An arginine stood out among the strands of the target, a lipoprotein from Gammaproteobacteria, placing a long, positively charged side chain beside a patch of valines and serines. The binder was a 92-residue helical minibinder. However plausible they seem, all structures and outcomes described here were computed, not measured.

Target sequence: MKNNLKFLLLLLMTSAVQANSVNGVPSFAVECPGKILVQADQDGPVMINGKEAETKAINDRRFEAKSSGITLSIVLADDDSVVVSSTGKAPNGVCQSVDD

Starting binder: SSINIAKALMIIATEMLAAKGISMKQVQKVMEEMAKNPEAENSDDPEEAKERRFNIFMKALKKVADVDEEKVKKSFEKILEEVVKEEAEENN

Structure prediction before any mutation:
């Protein structure tokens, strides 16, 4: 059990990155209606309130992330800006960028 | 369903924002107008409910931007089909 914990942590780290990595997801941080924080690293999974969301590419410029009944639509504009909106159990609306 | 219609309309607003056809403040106003008009949740006809919600969205959008209604309608129908298909796959 104790020795397997270190091995399990390594497997979880590699599996989580591979399972939810989506090529083309931009780096961003936004706050959606209802104080919902959404973050992503480039090509990484989208995090909703610190939890990995199921993320998929709809096309080259549109991605979808889902967690806990919240659905995010992520659109990469031609000028590389990112627009994010939420639907589902959260209040619907367009998310606001969190300044770096 | 009504959730799928709302999602499709939000995606349209998000894409118009990304294309710089409208501003964030304009989208917020459209969303506020949508919220003021409780759509026909009492409607028995799903096609009528879809058209009514789209018309409310389109009316609000025309207040803030000069848009090609036929192009927006075609995009809405395409995106709604996509949303319905995705929801069916999710429920399998």
């Amino acid at each position: 059990m104790k020795n397997n914990l270190k091995f399990l942590l390594l497997l979880l780290m590699t599996s989580a990155v591979q399972a939810n990595s989506v090529n083309g997801v931009p780096s961003f941080a936004v706050e959606c209606p209802g104080k919902i924080l959404v973050q992503a690293d480039q090509d990484g999974p989208v995090m909703i309130n610190g939890k990995e969301a199921e993320t998929k590419a709809i096309n080259d410029r549109r991605f979808e992330a889902k967690s806990s009944g919240i659905t995010l639509s992520i659109v990469l504009a031609d000028d590389d800006s990112v627009v994010v909106s939420s639907t589902g159990k959260a209040p619907n609306g367009v998310c606001q960028s969190v300044d770096d | 369903s009504s959730i799928n219609i709302a999602k499709a309309l939000m995606i349209i607003a998000t894409e118009m924002l990304a294309a710089k056809g409208i501003s964030m403040k304009q989208v917020q106003k459209v969303m506020e107008e949508m919220a003021k008009n409780p759509e026909a949740e009492n409607s028995d006809d799903p096609e009528e409910a879809k058209e009514r919600r789209f018309n409310i969205f389109m009316k609000a959008l025309k207040k803030v931007a000069d848009v090609d209604e036929e192009k927006v309608k075609k995009s809405f129908e395409k995106i709604l089909e996509e949303v319905v298909k995705e929801e069916a796959e999710e429920n399998n």

That arginine, target Arg62, formed salt bridges with binder Glu15 and Glu82. The binder's helix 1 lay across the strands, helix 2 reached target Val94 in a loop, and helix 4 faced charged residues. Each candidate was made from, and compared with, the best design so far, called the reference.

## Candidate 1

In p.Ile11Thr/p.Val30Leu/p.Met31Glu, only one of the replaced residues had a steady partner: Ile11 in helix 1 rested against target Arg62. The other two sat in helix 2. The candidate ranked far lower than the start. No reliable binding arrangement emerged, so contacts could not show which change was responsible.

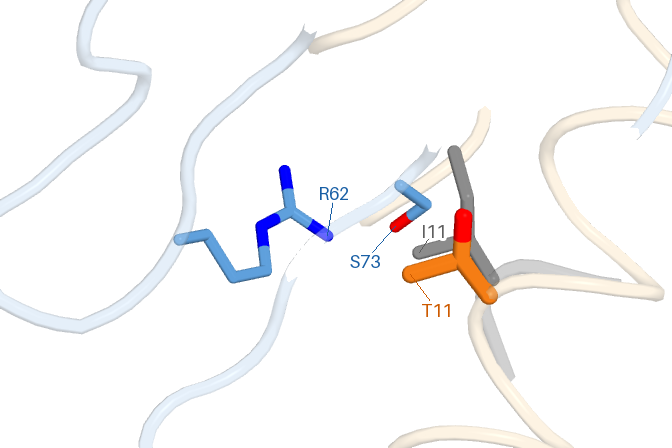
The change p.Ile11Thr near target Arg62 and Ser73, with the old side chain gray, the new one orange and target residues blue. Dashes in these pictures mark polar contacts in a single prediction; a bond that most other predictions lack is treated as absent in the text.

## Candidate 2

The changes p.Met10Gln/p.Ile11Glu/p.Glu82Trp replaced a helix 1 methionine lying on target Ser85, Thr87, Asn92 and Gly93, along with two partners of target Arg62. The predicted effect was strongly negative. The binder could not be placed with confidence, perhaps because it gave up nonpolar packing and a salt bridge together.

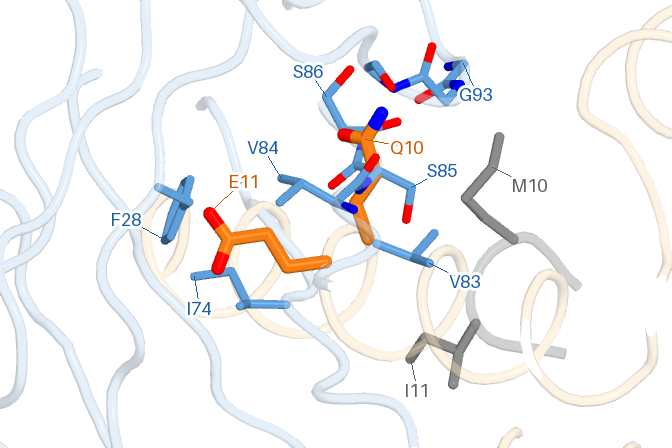
The changes p.Met10Gln/p.Ile11Glu with target residues including Val83, Ser85 and Gly93.

## Candidate 3

With p.Met10Phe/p.Arg52Gln, an aromatic ring replaced the same methionine, while helix 3 lost an arginine that had no steady target contact. This was expected to reduce affinity greatly. The complex was uncertain, but a rigid ring may fit poorly where flexible methionine followed the surface.

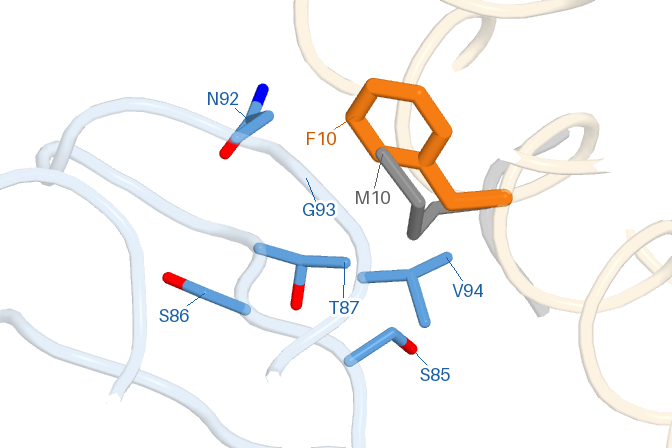
The change p.Met10Phe beside target Ser85, Thr87, Asn92 and Gly93.

## Candidate 4

The pair p.Lys7Glu/p.Met31Glu reversed a charge in helix 1, where Lys7 had bridged to target Glu64 while sitting near the like-charged Lys66. Binder Met31 had no steady partner. The ranking was essentially unchanged, and the start remained the reference. Glu7 now lay near target Glu64, and Glu31 grazed target Gly93 and Val94. Either both changes mattered little or their effects cancelled.

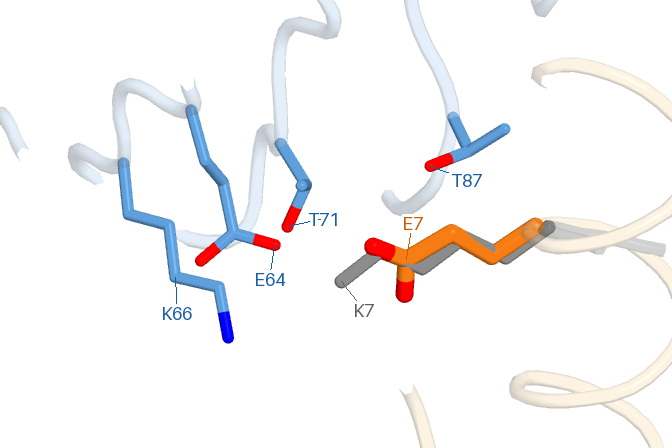
The change p.Lys7Glu among target Glu64, Lys66, Thr71 and Thr87.

## Candidate 5

The combination p.Lys7Glu/p.Ile11Thr/p.Val30Leu replaced the lysine paired with target Glu64, the isoleucine on target Arg62, and a valine without steady contact. It ranked higher and became the reference, carrying all three changes forward.

Thr11 kept the packing on Arg62 and added a hydrogen bond to target Ser73. Glu7 lay against target Thr71 and, despite their shared charge, Glu64. In helix 4, Glu82 and Glu90 gained contact with target Ile58 and Lys56, respectively, and Glu86 no longer sat close to Glu64. Threonine plausibly suited its spot by offering both a methyl group and a hydroxyl. Yet candidate 1 had also carried Thr11 and Leu30, so keeping Met31, gaining Glu7, or both probably mattered.

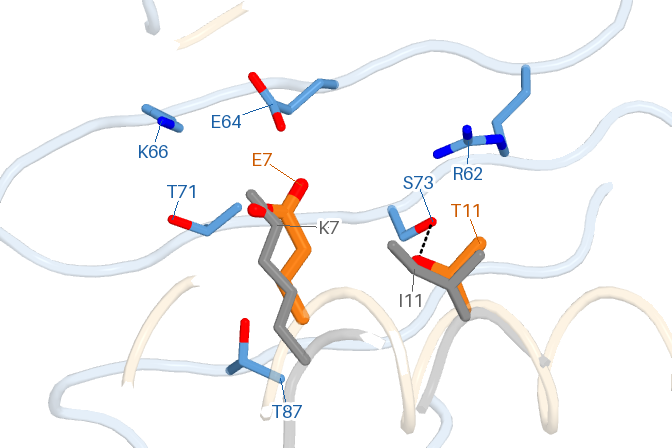
The changes p.Lys7Glu/p.Ile11Thr with target Arg62, Glu64, Thr71 and Ser73.

## Candidate 6

All of p.Glu7Ala/p.Thr14Ile/p.Leu17Phe fell in helix 1. On the target, Glu7 had touched Glu64 and Thr71, Thr14 had met Val75 and Val83 while hydrogen-bonding to Ser85, and Leu17 had covered Val83 and Val94. The set was expected to hurt badly, and it yielded no dependable complex. Isoleucine cannot supply threonine's side-chain hydrogen bond, and the added bulk may have crowded the valines.

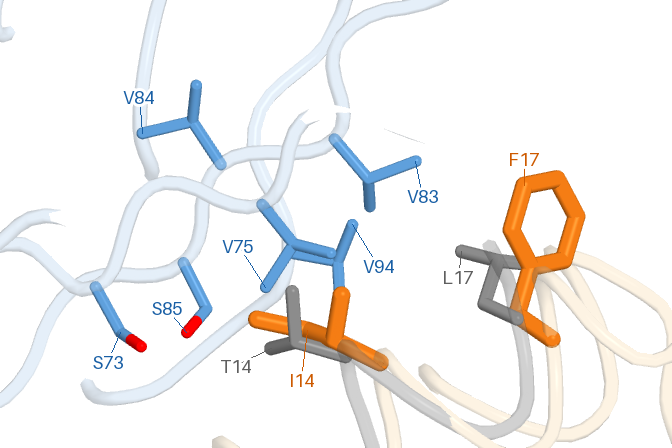
The changes p.Thr14Ile/p.Leu17Phe near target Val75, Val83, Ser85 and Val94.

## Candidate 7

In p.Met31Glu/p.Arg53Ile/p.Lys78Glu, the methionine was by now resting on target Asn92, whereas the other two residues, in helices 3 and 4, lacked steady contacts. The candidate ranked lower. Glu31 made a hydrogen bond to the backbone of target Val94, but Glu82 and Glu90 lost their packing on target Ile58 and Lys56. The new bond may not have repaid the cost of drawing a carboxylate partly out of water.

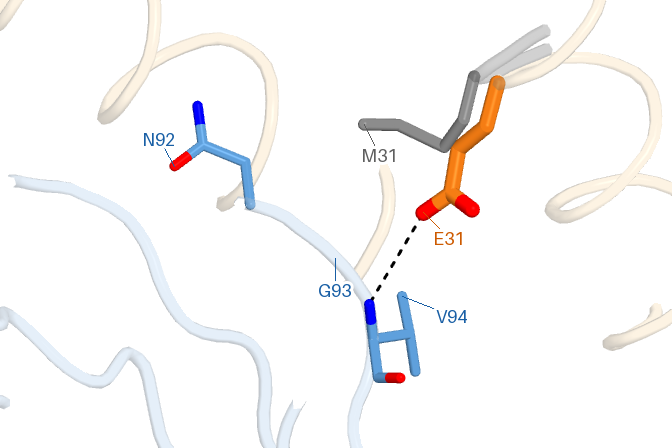
The change p.Met31Glu beside target Asn92, Gly93 and Val94.

## Candidate 8

Three helices were altered by p.Met10Arg/p.Met24Phe/p.Glu90Trp. Met10 had lain on target Thr87, Asn92 and Gly93, Met24 had touched target Val94, and Glu90 had bridged to target Lys56 and Lys66. A large reduction in affinity was expected. With no trustworthy placement, the cause stayed open, though bulkier side chains and lost salt bridges were both plausible.

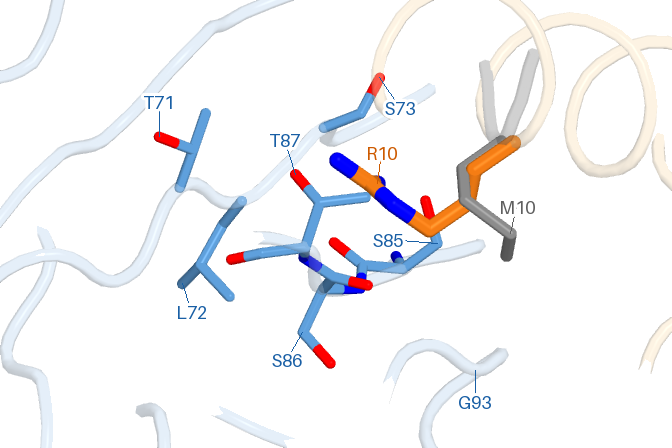
The change p.Met10Arg with target residues including Ser73, Ser85 and Thr87.

## Candidate 9

Two acids entered helix 2 through p.Gln28Glu/p.Met31Glu, where Gln28 had brushed target Gln96 and Met31 had leaned on target Asn92. The result ranked far below the reference. Its binding geometry was unresolved, but extra negative charge may have been ill suited to these uncharged target residues.

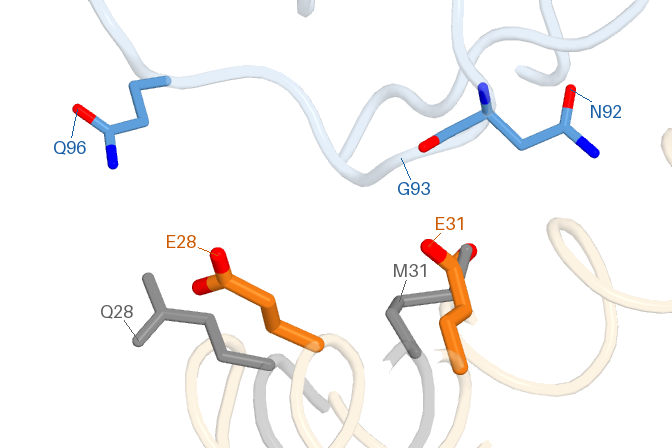
The changes p.Gln28Glu/p.Met31Glu near target Asn92, Gly93 and Gln96.

## Candidate 10

The changes p.Glu7Tyr/p.Leu17Phe/p.Ile79Trp introduced three aromatics. Glu7 had adjoined target Glu64 and Thr71, Leu17 had covered target Val83 and Val94, and Ile79 in helix 4 had just reached target Arg62. The predicted effect was sharply negative, with no convincing complex. Crowding was a possible cause. Phe17 had also appeared in candidate 6, though it was not isolated in either.

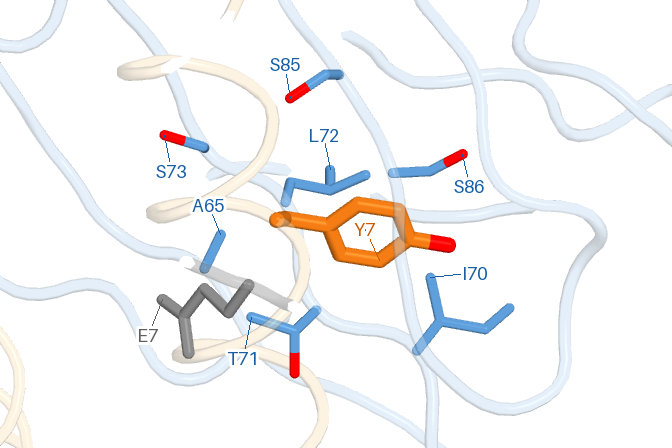
The change p.Glu7Tyr with target residues including Thr71, Ser73 and Ser85.

## Candidate 11

In p.Ala18Met/p.Glu86Asp/p.Glu90Asp, a helix 1 alanine nestled against target Val75, Ala77 and Val83 was enlarged. Two glutamates were shortened, one on target Ile58 and the other paired with target Lys56 and Lys66. These changes were expected to hurt substantially. No firm pose was found; methionine may have overfilled a tight space, and the aspartates may have fallen short of their partners.

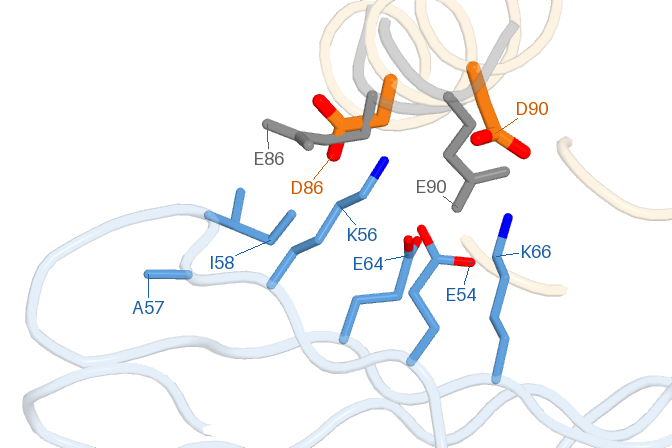
The changes p.Glu86Asp/p.Glu90Asp near target Lys56, Ile58, Glu64 and Lys66.

## Candidate 12

The set p.Glu7Tyr/p.Met10Gln/p.Glu86Gln replaced the residues lying, in turn, on target Glu64 and Thr71, on Thr87, Asn92 and Gly93, and on Ile58. It ranked lower than the reference.

Tyr7 spread over target Ile58, Glu64 and Ser73 and hydrogen-bonded to the backbone of Phe63. Gln10 formed hydrogen bonds with target Thr71, Ser85 and Thr87, and Gln86 stayed on Ile58. However, the salt bridges from binder Lys20 to target Asp79 and from binder Glu90 to target Lys66 disappeared. Interface hydrogen bonds largely replace bonds to water, so the new ones may have been too little compensation.

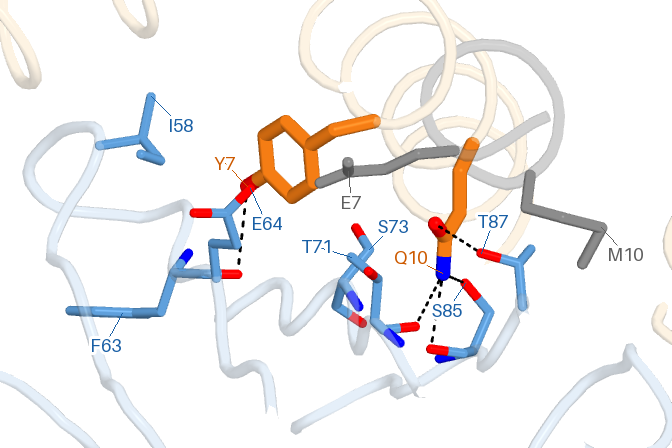
The changes p.Glu7Tyr/p.Met10Gln among target Ile58, Phe63, Glu64, Ser85 and Thr87.

## Candidate 13

Two alanines without steady target contacts, one in helix 1 and one in a loop, were enlarged by p.Ala13Ile/p.Ala40Leu. The pair was expected to enhance affinity, and both changes passed into the new reference. Ile13 only skimmed target Val94, Leu40 found no steady partner, and binder Val27 loosened its contact with Val94. The contacts did not explain the gain; better packing within the binder was one possibility.

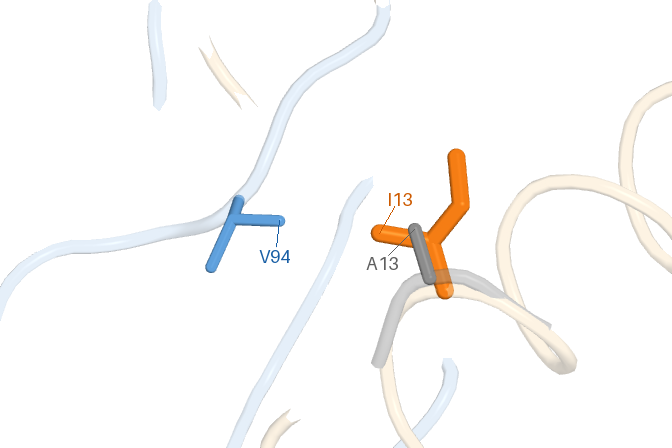
The change p.Ala13Ile beside target Val94.

## Candidate 14

Helix 1 received p.Glu7Ala/p.Thr11Ile/p.Ala18Gly. On the target, Glu7 had touched Thr71, Thr11 had engaged Arg62 and Ser73, and Ala18 had fitted against Val75, Ala77 and Val83. This candidate ranked much lower and could not be positioned reliably. Losing the hydroxyl at position 11 may have contributed, as may glycine, which both removes a packing methyl group and tends to destabilize helices.

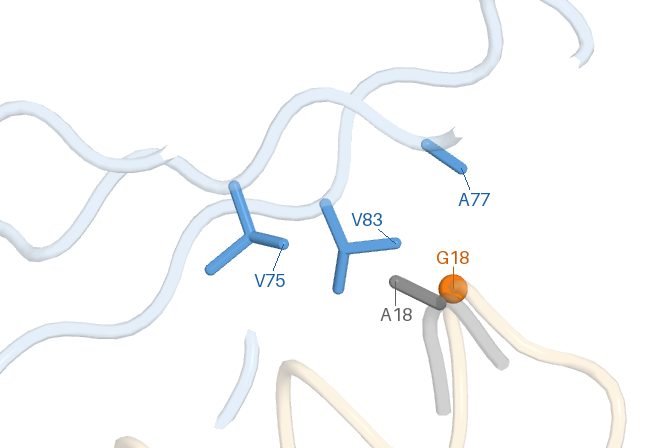
The change p.Ala18Gly facing target Val75, Ala77 and Val83.

## Candidate 15

The changes p.Ile12Ala/p.Met31Glu trimmed a helix 1 residue with no steady target partner and replaced the methionine on target Asn92. A strongly negative effect was predicted, and the bound arrangement was uncertain. This again fitted a cost for Glu31, perhaps offset by Glu7 in candidate 4, although losing Ile12 could also have weakened the binder's fold.

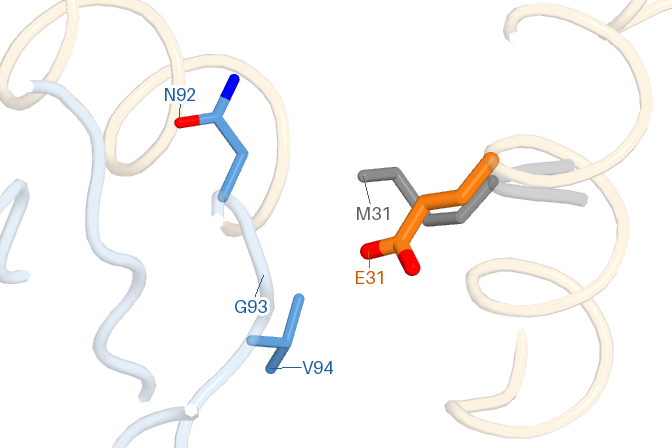
The change p.Met31Glu with target Asn92, Gly93 and Val94.

## Candidate 16

In p.Glu7Gly/p.Ala18Trp/p.Val27Leu, the outgoing residues were the glutamate on target Thr71, the alanine against target Val75, Ala77 and Val83, and a helix 2 valine just reaching target Val94. Affinity was expected to fall steeply. No credible complex resulted. Together with the methionine and glycine variants, this suggested a narrow size tolerance at position 18, although each came with other changes.

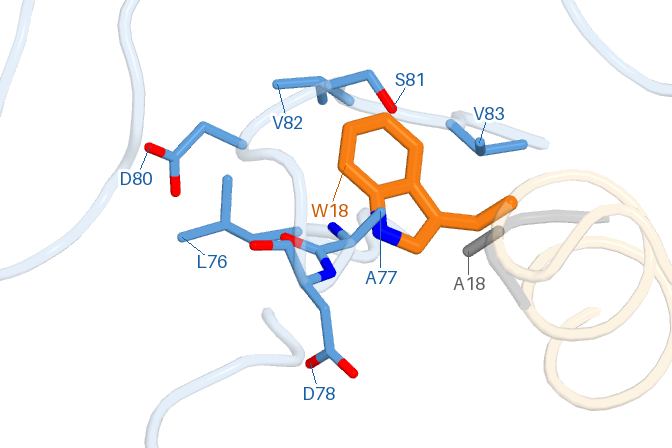
The change p.Ala18Trp with target residues including Ala77, Val82 and Val83.

## The best design and what the predictions favored

Candidate 13 was the best overall and ranked far higher than the start, with a confidently predicted interface. It carried p.Lys7Glu/p.Ile11Thr/p.Ala13Ile/p.Val30Leu/p.Ala40Leu.

Final binder: SSINIAEALMTIITEMLAAKGISMKQVQKLMEEMAKNPELENSDDPEEAKERRFNIFMKALKKVADVDEEKVKKSFEKILEEVVKEEAEENN

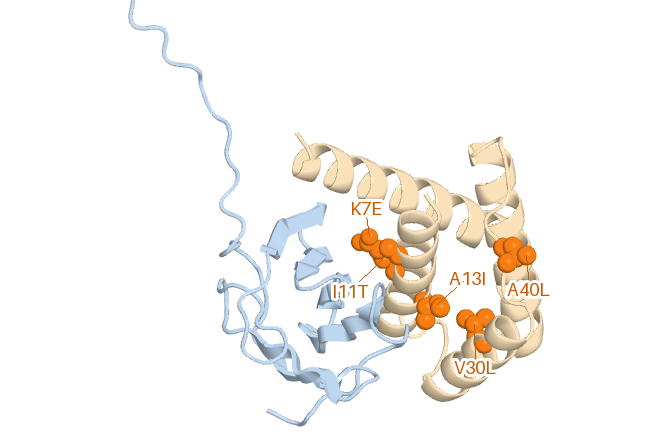
The whole final complex, with the target pale blue, the binder pale orange and side chains that differ from the start as orange spheres.

Because changes always came in groups, preferences at single positions remained inferences. The predictions favored a closely fitting helix 1: flexible Met10 against target Thr87, Asn92 and Gly93, small hydroxyl-bearing Thr11 and Thr14 bonding to target Ser73 and Ser85, and aliphatic Leu17 and tiny Ala18 on the valine patch. Glu7 was accommodated beside target Thr71 despite a nearby acid. In helix 2, nonpolar Met24 and Met31 covered target Val94 and Asn92.

Around this core, the predictions favored long charged side chains: Glu15 and Glu82 for target Arg62, Lys20 for target Asp79, and Glu90 for target Lys56 and Lys66. They disfavored combinations that replaced Met10, enlarged positions 14 or 17, resized Ala18 or disturbed the helix 4 salt bridges, and most of those that put an acid at position 31.